Designing a nanobody against FeoA

The target is FeoA from Methanobacteriaceae: MTTVNDLKPGETGIVKRHKVKGSLGKHLKEMGLVNGTPIKLERVAPLGYPVEIRIQGFSLALRKEEAESIELE

The starting nanobody, numbered sequentially rather than by an antibody scheme, is: EVQLVESGGGLVQPGGSLTLSCAASGSISSIYTMAWYRQAPGKKRELVAGIDDDGDTKYMDSVKGRFTISRDNAKNSVYLQMNSLRAEDTAVYYCAADIFETEYEAREYWGQGTLVTVSS

The predicted pose of the binder on its target:
Amino acid sequence: MTTVNDLKPGETGIVKRHKVKGSLGKHLKEMGLVNGTPIKLERVAPLGYPVEIRIQGFSLALRKEEAESIELE
Amino acid sequence: EVQLVESGGGLVQPGGSLTLSCAASGSISSIYTMAWYRQAPGKKRELVAGIDDDGDTKYMDSVKGRFTISRDNAKNSVYLQMNSLRAEDTAVYYCAADIFETEYEAREYWGQGTLVTVSS
Repeated sequence: MTTVNDLKPGETGIVKRHKVKGSLGKHLKEMGLVNGTPIKLERVAPLGYPVEIRIQGFSLALRKEEAESIELE
Repeated sequence: EVQLVESGGGLVQPGGSLTLSCAASGSISSIYTMAWYRQAPGKKRELVAGIDDDGDTKYMDSVKGRFTISRDNAKNSVYLQMNSLRAEDTAVYYCAADIFETEYEAREYWGQGTLVTVSS
């Protein structure tokens, strides 16, 4: 299973599905994060997390468990 | 309106010690990673040490055993204890942090830097 954790900075993946819980999961759904949406990894913090992603013109920070919950094609 | 403010820089003799402090203020939900970077004139900025919200740490090789990073989450602060200082440690030291202003919106913030000079 490939997730956001498998991207390198500058790489883009295509969302297959996500199981992000809580308010971030709701926010991602409201932003239109669906199968087929491109997601770009912009930056990785010095200890590996959080990671900064770009999706549909927005930037978000993902904690480890959140990045693990976004499956890529 | 998040701000990071460094303090504790100064002039010190080789072999001496300094403690750098950095406090975050403003609209903060949580702070994930805090780190110290340094930049000497004409050189690239480099990571000196980092600490995450679980207390795991990372150090550049040349400072291992001499520098210790710690954090006080109640004060939104990070510290760098610098021992056995050498001339090559001379640099402007910057505090940086990944700060969540809301549950899912975070940005990297930087302080203005504090100068450390190690000189005979």

Every structure and binding outcome described here is a computational prediction, not a measurement.

The first variant carries Y104→V in the binder's CDR3 and is predicted to bind about as well as the starting design, which remains the baseline. The tyrosine lies against target S23, L24 and H27. The smaller valine keeps L24 and H27 and trades S23 for L60, while binder E103 loses a backbone hydrogen bond to target R63. The gains and losses may cancel.

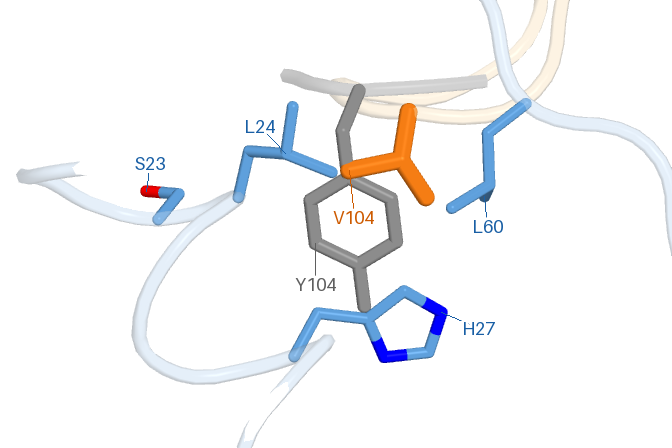
Y104→V, with the old side chain in gray, the new one in orange, and target S23, L24, H27 and L60 in blue. Here and below, any dashes link polar atoms that lie close in one sampled model; only those that persist from model to model count as bonds in the text.

A106→V, also in CDR3, leaves expected affinity essentially unchanged. Alanine only grazes target A61, whereas valine reaches P50, E52 and A61. Added contact does not always bring a predicted benefit, and the alanine stays.

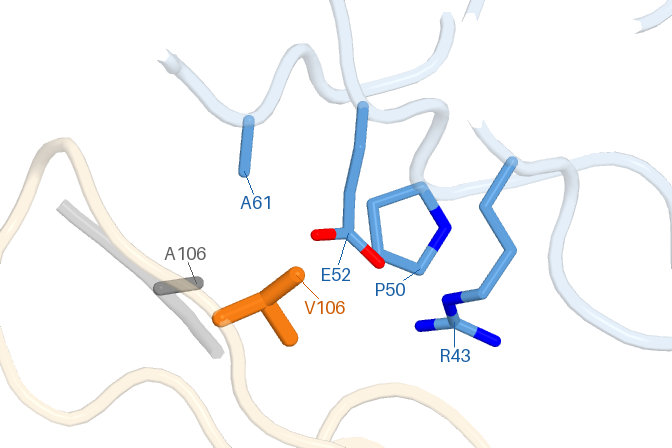
A106→V beside target R43, P50, E52 and A61.

Pairing T33→L with A35→V in CDR1 makes no clear difference to predicted binding. Leucine keeps threonine's contact with target P46 and adds target L47, but has no hydroxyl to hydrogen-bond to the backbone of target Y49. Binder position 35 stays marginal to the interface. Elsewhere, binder D52 and E108 lose their packing against target L47 and R43, respectively. Neither swap is kept.

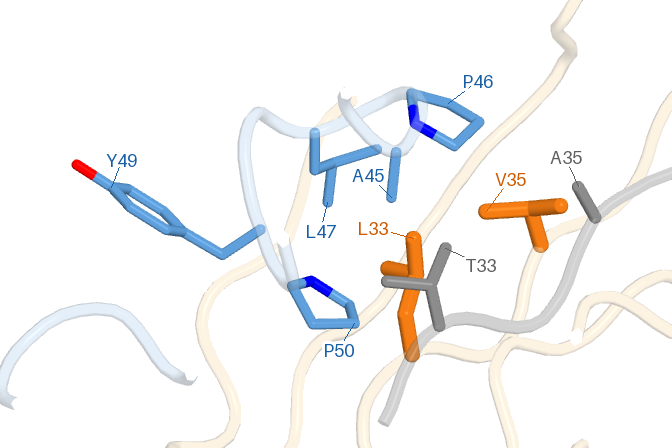
T33→L and A35→V with target A45, P46, L47, Y49 and P50.

T33→L together with E108→K in CDR3 is predicted to bind worse. In the baseline, binder E108 forms a salt bridge with target R43, so lysine would plausibly turn attraction into repulsion. However, the variant cannot be placed reliably on the target, and the loss cannot be assigned to either swap from this pair alone.

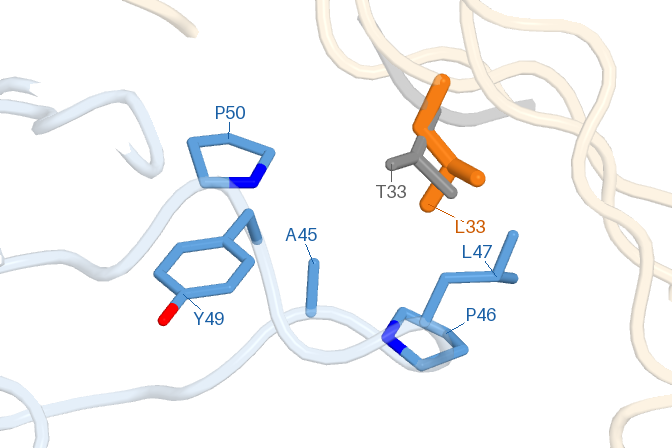
The T33→L swap of this pair, near target A45, P46, L47, Y49 and P50.

With D98→L and E108→L in CDR3, predicted binding is about level with the baseline. Both salt bridges to target R43 disappear: L98 still touches target P50, and L108 finds no stable partner. Binder T33 also shifts from target P46 to L47 and loses its hydrogen bond to Y49. Pairing with R43 thus appears dispensable, though the leucines are not adopted.

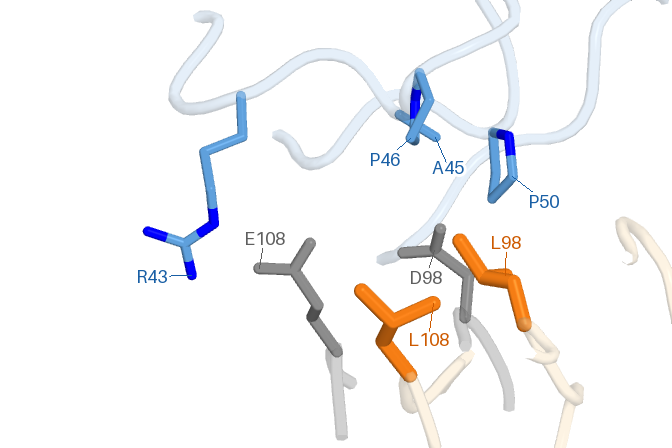
D98→L and E108→L with target R43, A45, P46 and P50.

E108→D is expected neither to enhance nor to reduce affinity. The shorter acid preserves the salt bridge to target R43 but no longer lies along that side chain. Binder T33 and the binder's framework L47 both move their contacts from target P46 to target L47. The baseline stands.

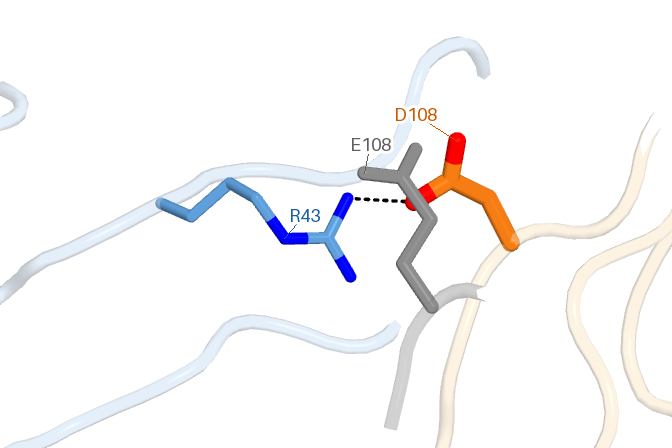
E108→D next to target R43.

On its own, T33→L is expected to reduce affinity. Threonine touches target P46 and hydrogen-bonds to the Y49 backbone, while the leucine variant has no dependable binding geometry. Leucine may be awkwardly large here, although it is tolerated alongside A35→V for reasons the contacts do not reveal. The earlier loss with E108→K therefore need not come from the lysine.

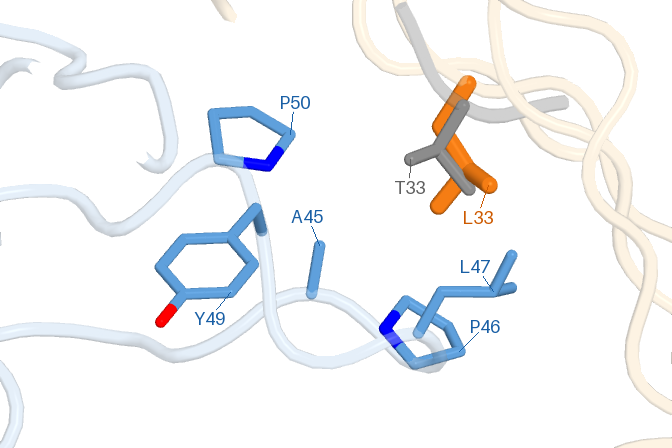
T33→L alone, with target A45, P46, L47, Y49 and P50.

The CDR2 variant G50→S is predicted to bind worse. Glycine only brushes target L47, and with serine the nanobody's placement becomes uncertain. There may be little room for a side chain here, but the contacts do not establish that. Glycine is retained.

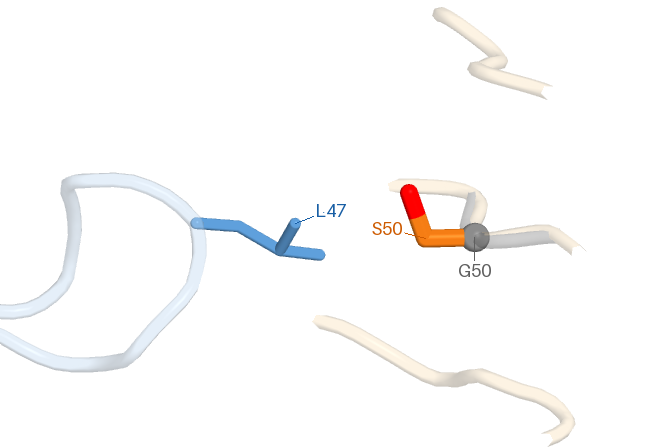
G50→S near target L47, with the old binder overlaid on the new pose.

D98→E in CDR3 is predicted to bind better, and this variant becomes the baseline. Aspartate bridges to target R43 and touches P50; glutamate, longer by a methylene, lies against A45 and P50 without the salt bridge in this model. Binder T33 moves onto target L47, giving up P46 and its hydrogen bond to Y49, and binder L47 also leaves P46. The extra reach may suit this target loop. Similar T33 shifts occur in neutral variants, so that movement alone is an unlikely explanation.

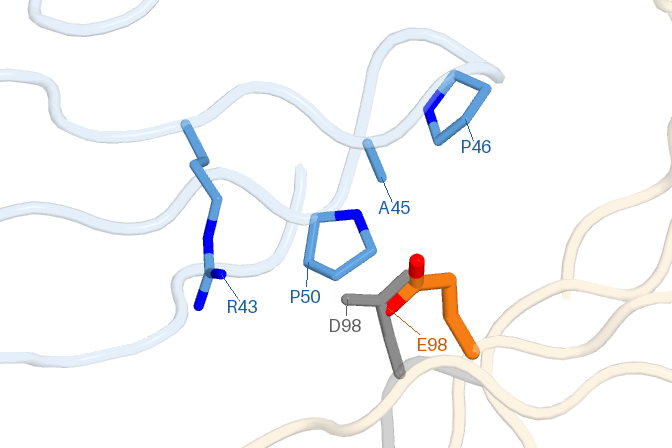
D98→E among target R43, A45, P46 and P50.

On this baseline, T33→V has no appreciable effect on predicted binding and is not carried forward. Valine has nearly the shape of threonine and meets the same target residues, L47 and Y49. In this arrangement, a small branched side chain seems sufficient, with or without a hydroxyl.

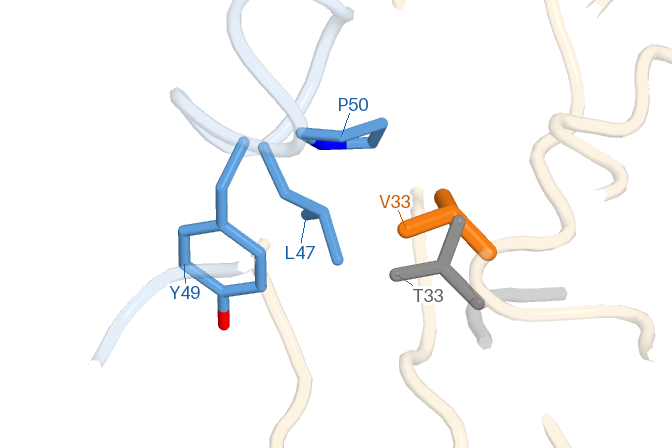
T33→V beside target L47, Y49 and P50.

Y32→W in CDR1 is expected to reduce affinity sharply. The tyrosine nestles against target Y49, P50 and R63 and hydrogen-bonds to the backbone of K64. With tryptophan, no convincing bound arrangement emerges. Its larger ring system, which lacks the hydroxyl, probably cannot reproduce that fit.

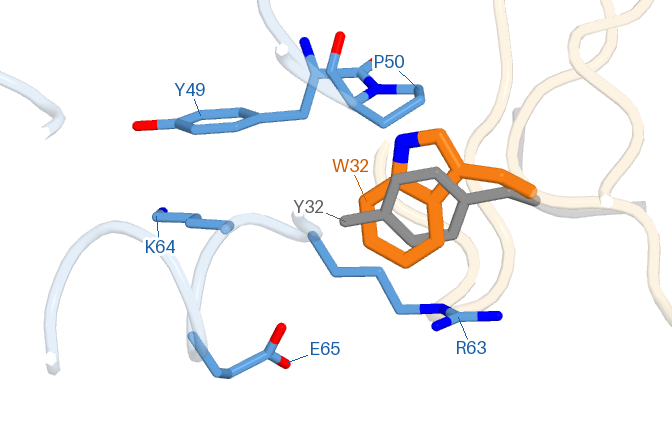
Y32→W with target Y49, P50, R63, K64 and E65.

The CDR3 swap F100→W gives a variant predicted to bind far worse. Phenylalanine sits against target P50, A61 and R63, where a flat ring can cover small nonpolar groups and the long arginine side chain. The tryptophan variant cannot be positioned with confidence, which suggests a site closely matched to phenylalanine.

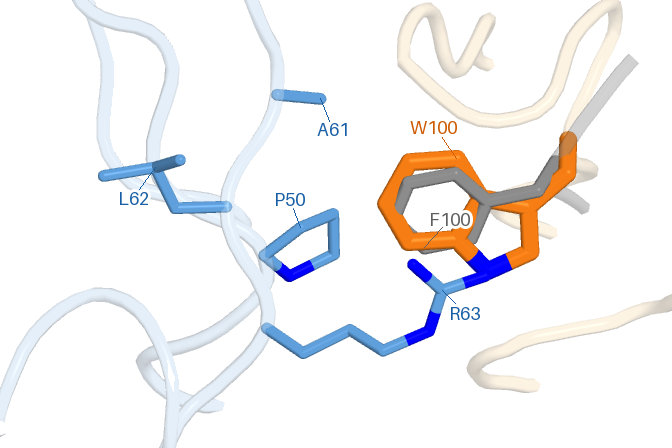
F100→W with target P50, A61, L62 and R63.

E98→F is predicted to bind worse than the baseline. The ring keeps target A45 and P50 and adds P46, while binder L47 regains target P46 and binder E103 regains its backbone hydrogen bond to target R63. These additions do not explain the loss. A rigid, bulky ring may suit the loop less well than a flexible chain, and glutamate stays.

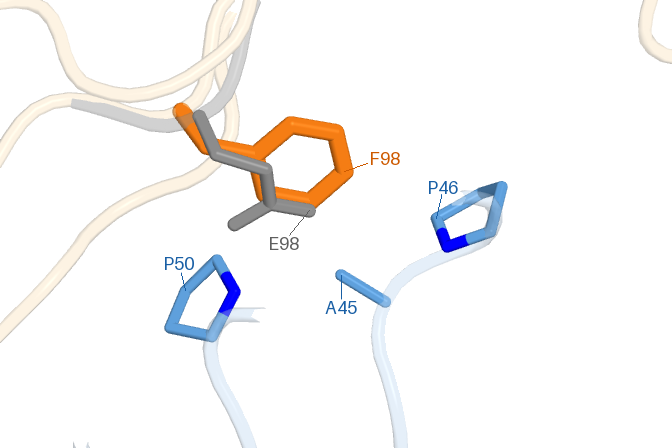
E98→F against target A45, P46 and P50.

Y104→V, now in the presence of E98, is expected to enhance affinity and joins the baseline. Here the tyrosine touches target L24, H27 and L60, and its backbone hydrogen-bonds to that of A61. Valine keeps L60 and the backbone bond, while binder E103 loses its hydrogen bond to target S23. Valine favors extended backbones and may support this pairing with the target strand. The same swap is neutral in the starting design, where that pairing is not seen, so its value appears to depend on context.

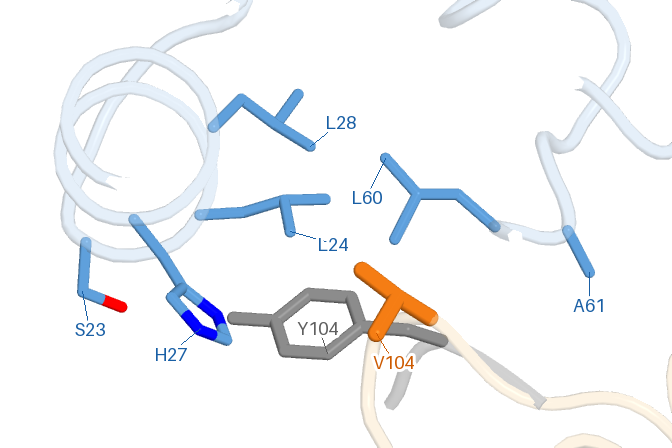
Y104→V with target S23, L24, H27, L28, L60 and A61.

Combining D54→K in CDR2 with E103→D in CDR3 gives a variant predicted to bind better, and both swaps enter the baseline. Binder D54 sits near the similarly negative target E65, and lysine replaces that likely repulsion with a salt bridge. At binder position 103, aspartate keeps target L24 and adds packing and a hydrogen bond with H27. Binder V104 also gains contact with H27. Both changes make chemical sense, but neither is tested alone, so the credit cannot be divided.

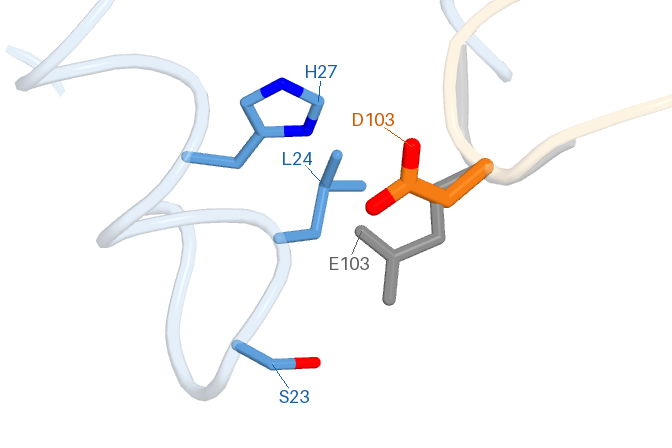
The E103→D swap of this pair, with target S23, L24 and H27.

T33→V with D103→L is expected to reduce affinity, and both are set aside. Valine again preserves the contacts with target L47 and Y49. Leucine loses target L24 and H27, including the hydrogen bond to H27, and instead makes a backbone hydrogen bond to R63. Because T33→V is neutral on an earlier baseline, position 103 is the likelier cause.

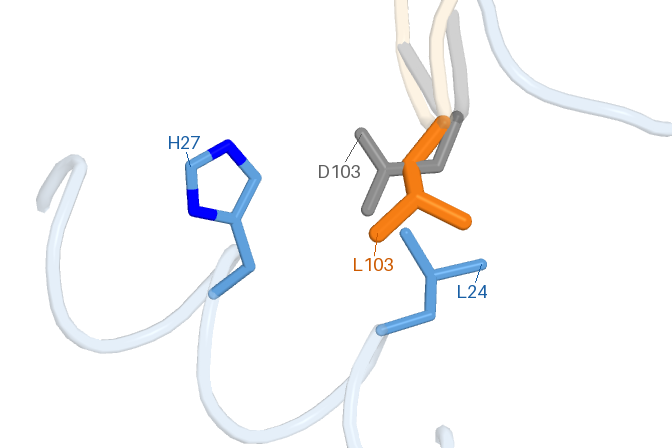
The D103→L swap of this pair, near target L24 and H27.

With K54→H, the nanobody is predicted to bind worse. Histidine is shorter and mostly uncharged at neutral pH, and it makes only glancing contact with target E65 where lysine forms a salt bridge. This single swap supports a role for the charge pair, and lysine is kept.

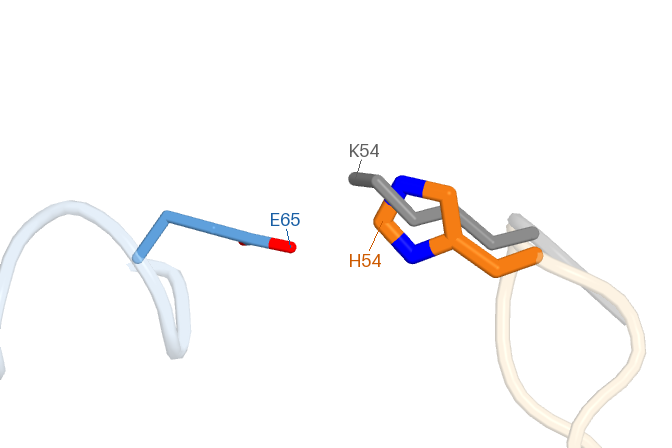
K54→H opposite target E65.

I51→W in CDR2 plus F100→D in CDR3 is expected to reduce affinity greatly. The complex is too uncertain to read new contacts from. Binder I51 scarcely reaches target L47, whereas F100 covers P50, A61 and R63. Replacing that ring with a small charged group is a plausible cause, though tryptophan could also disturb CDR2.

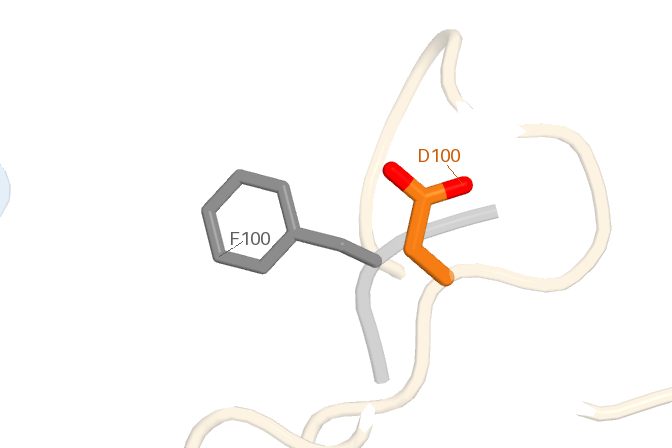
The F100→D swap, with the old binder overlaid on the new pose and no target residue near enough to draw.

E98→M is predicted to bind much like the baseline, which keeps its glutamate. In the current model, E98 touches target P50 and does form a salt bridge with R43; methionine retains only P50. A flexible chain of similar length seems to serve as well without the charge.

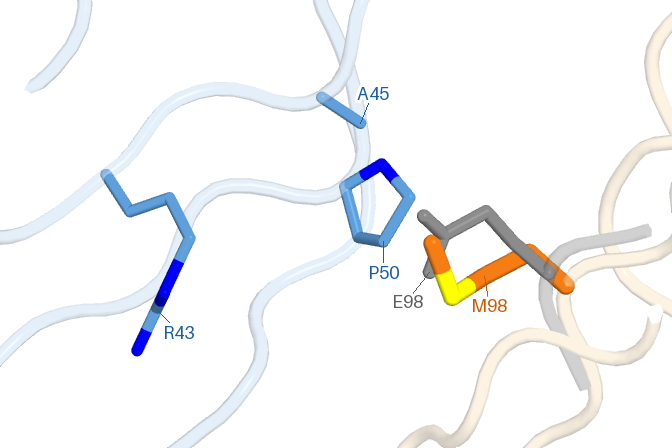
E98→M with target R43, A45 and P50.

The best design overall carries D54→K, D98→E, E103→D and Y104→V. It is predicted to bind far better than the start, with moderate confidence in the modelled interface. Its sequence is: EVQLVESGGGLVQPGGSLTLSCAASGSISSIYTMAWYRQAPGKKRELVAGIDDKGDTKYMDSVKGRFTISRDNAKNSVYLQMNSLRAEDTAVYYCAAEIFETDVEAREYWGQGTLVTVSS

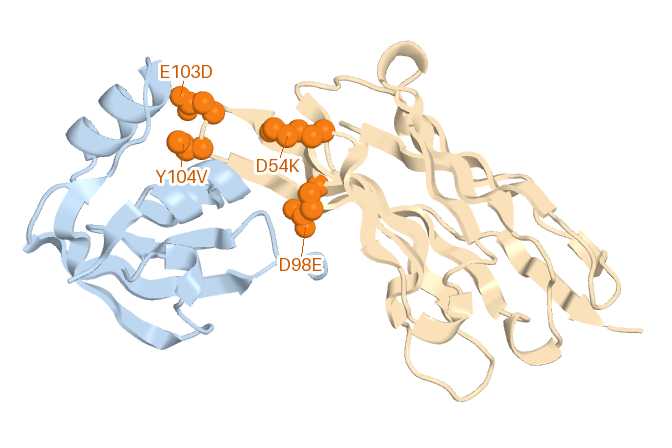
The final complex, with FeoA in pale blue, the nanobody in pale orange, and side chains that differ from the start as orange spheres.

Against FeoA, the predictions favor an interface built around binder Y32 and F100. Both rings cover target P50 and R63, with Y32 also reaching Y49 and the K64 backbone, and F100 reaching A61. Around them, the favored binder has lysine at 54 facing target E65, a short hydrogen-bonding acid at 103 beside target H27, and a compact valine at 104 against target H27 and L60, its backbone paired with A61.

Along the target loop from A45 to P50, the predictions favor a flexible side chain such as glutamate or methionine at binder position 98, and a small branched one, threonine or valine, at 33. Binder Y37, L47, D52 and K58 complete the contact with this loop, though none is varied. Salt bridges to target R43 appear optional.

The predictions argue against tryptophan at binder position 32 or 100, phenylalanine at 98, serine at 50, histidine in place of K54, leucine alone at 33 and probably leucine at 103. Overall they favor matching side-chain size and local charge to the target over simply adding bulk or contacts.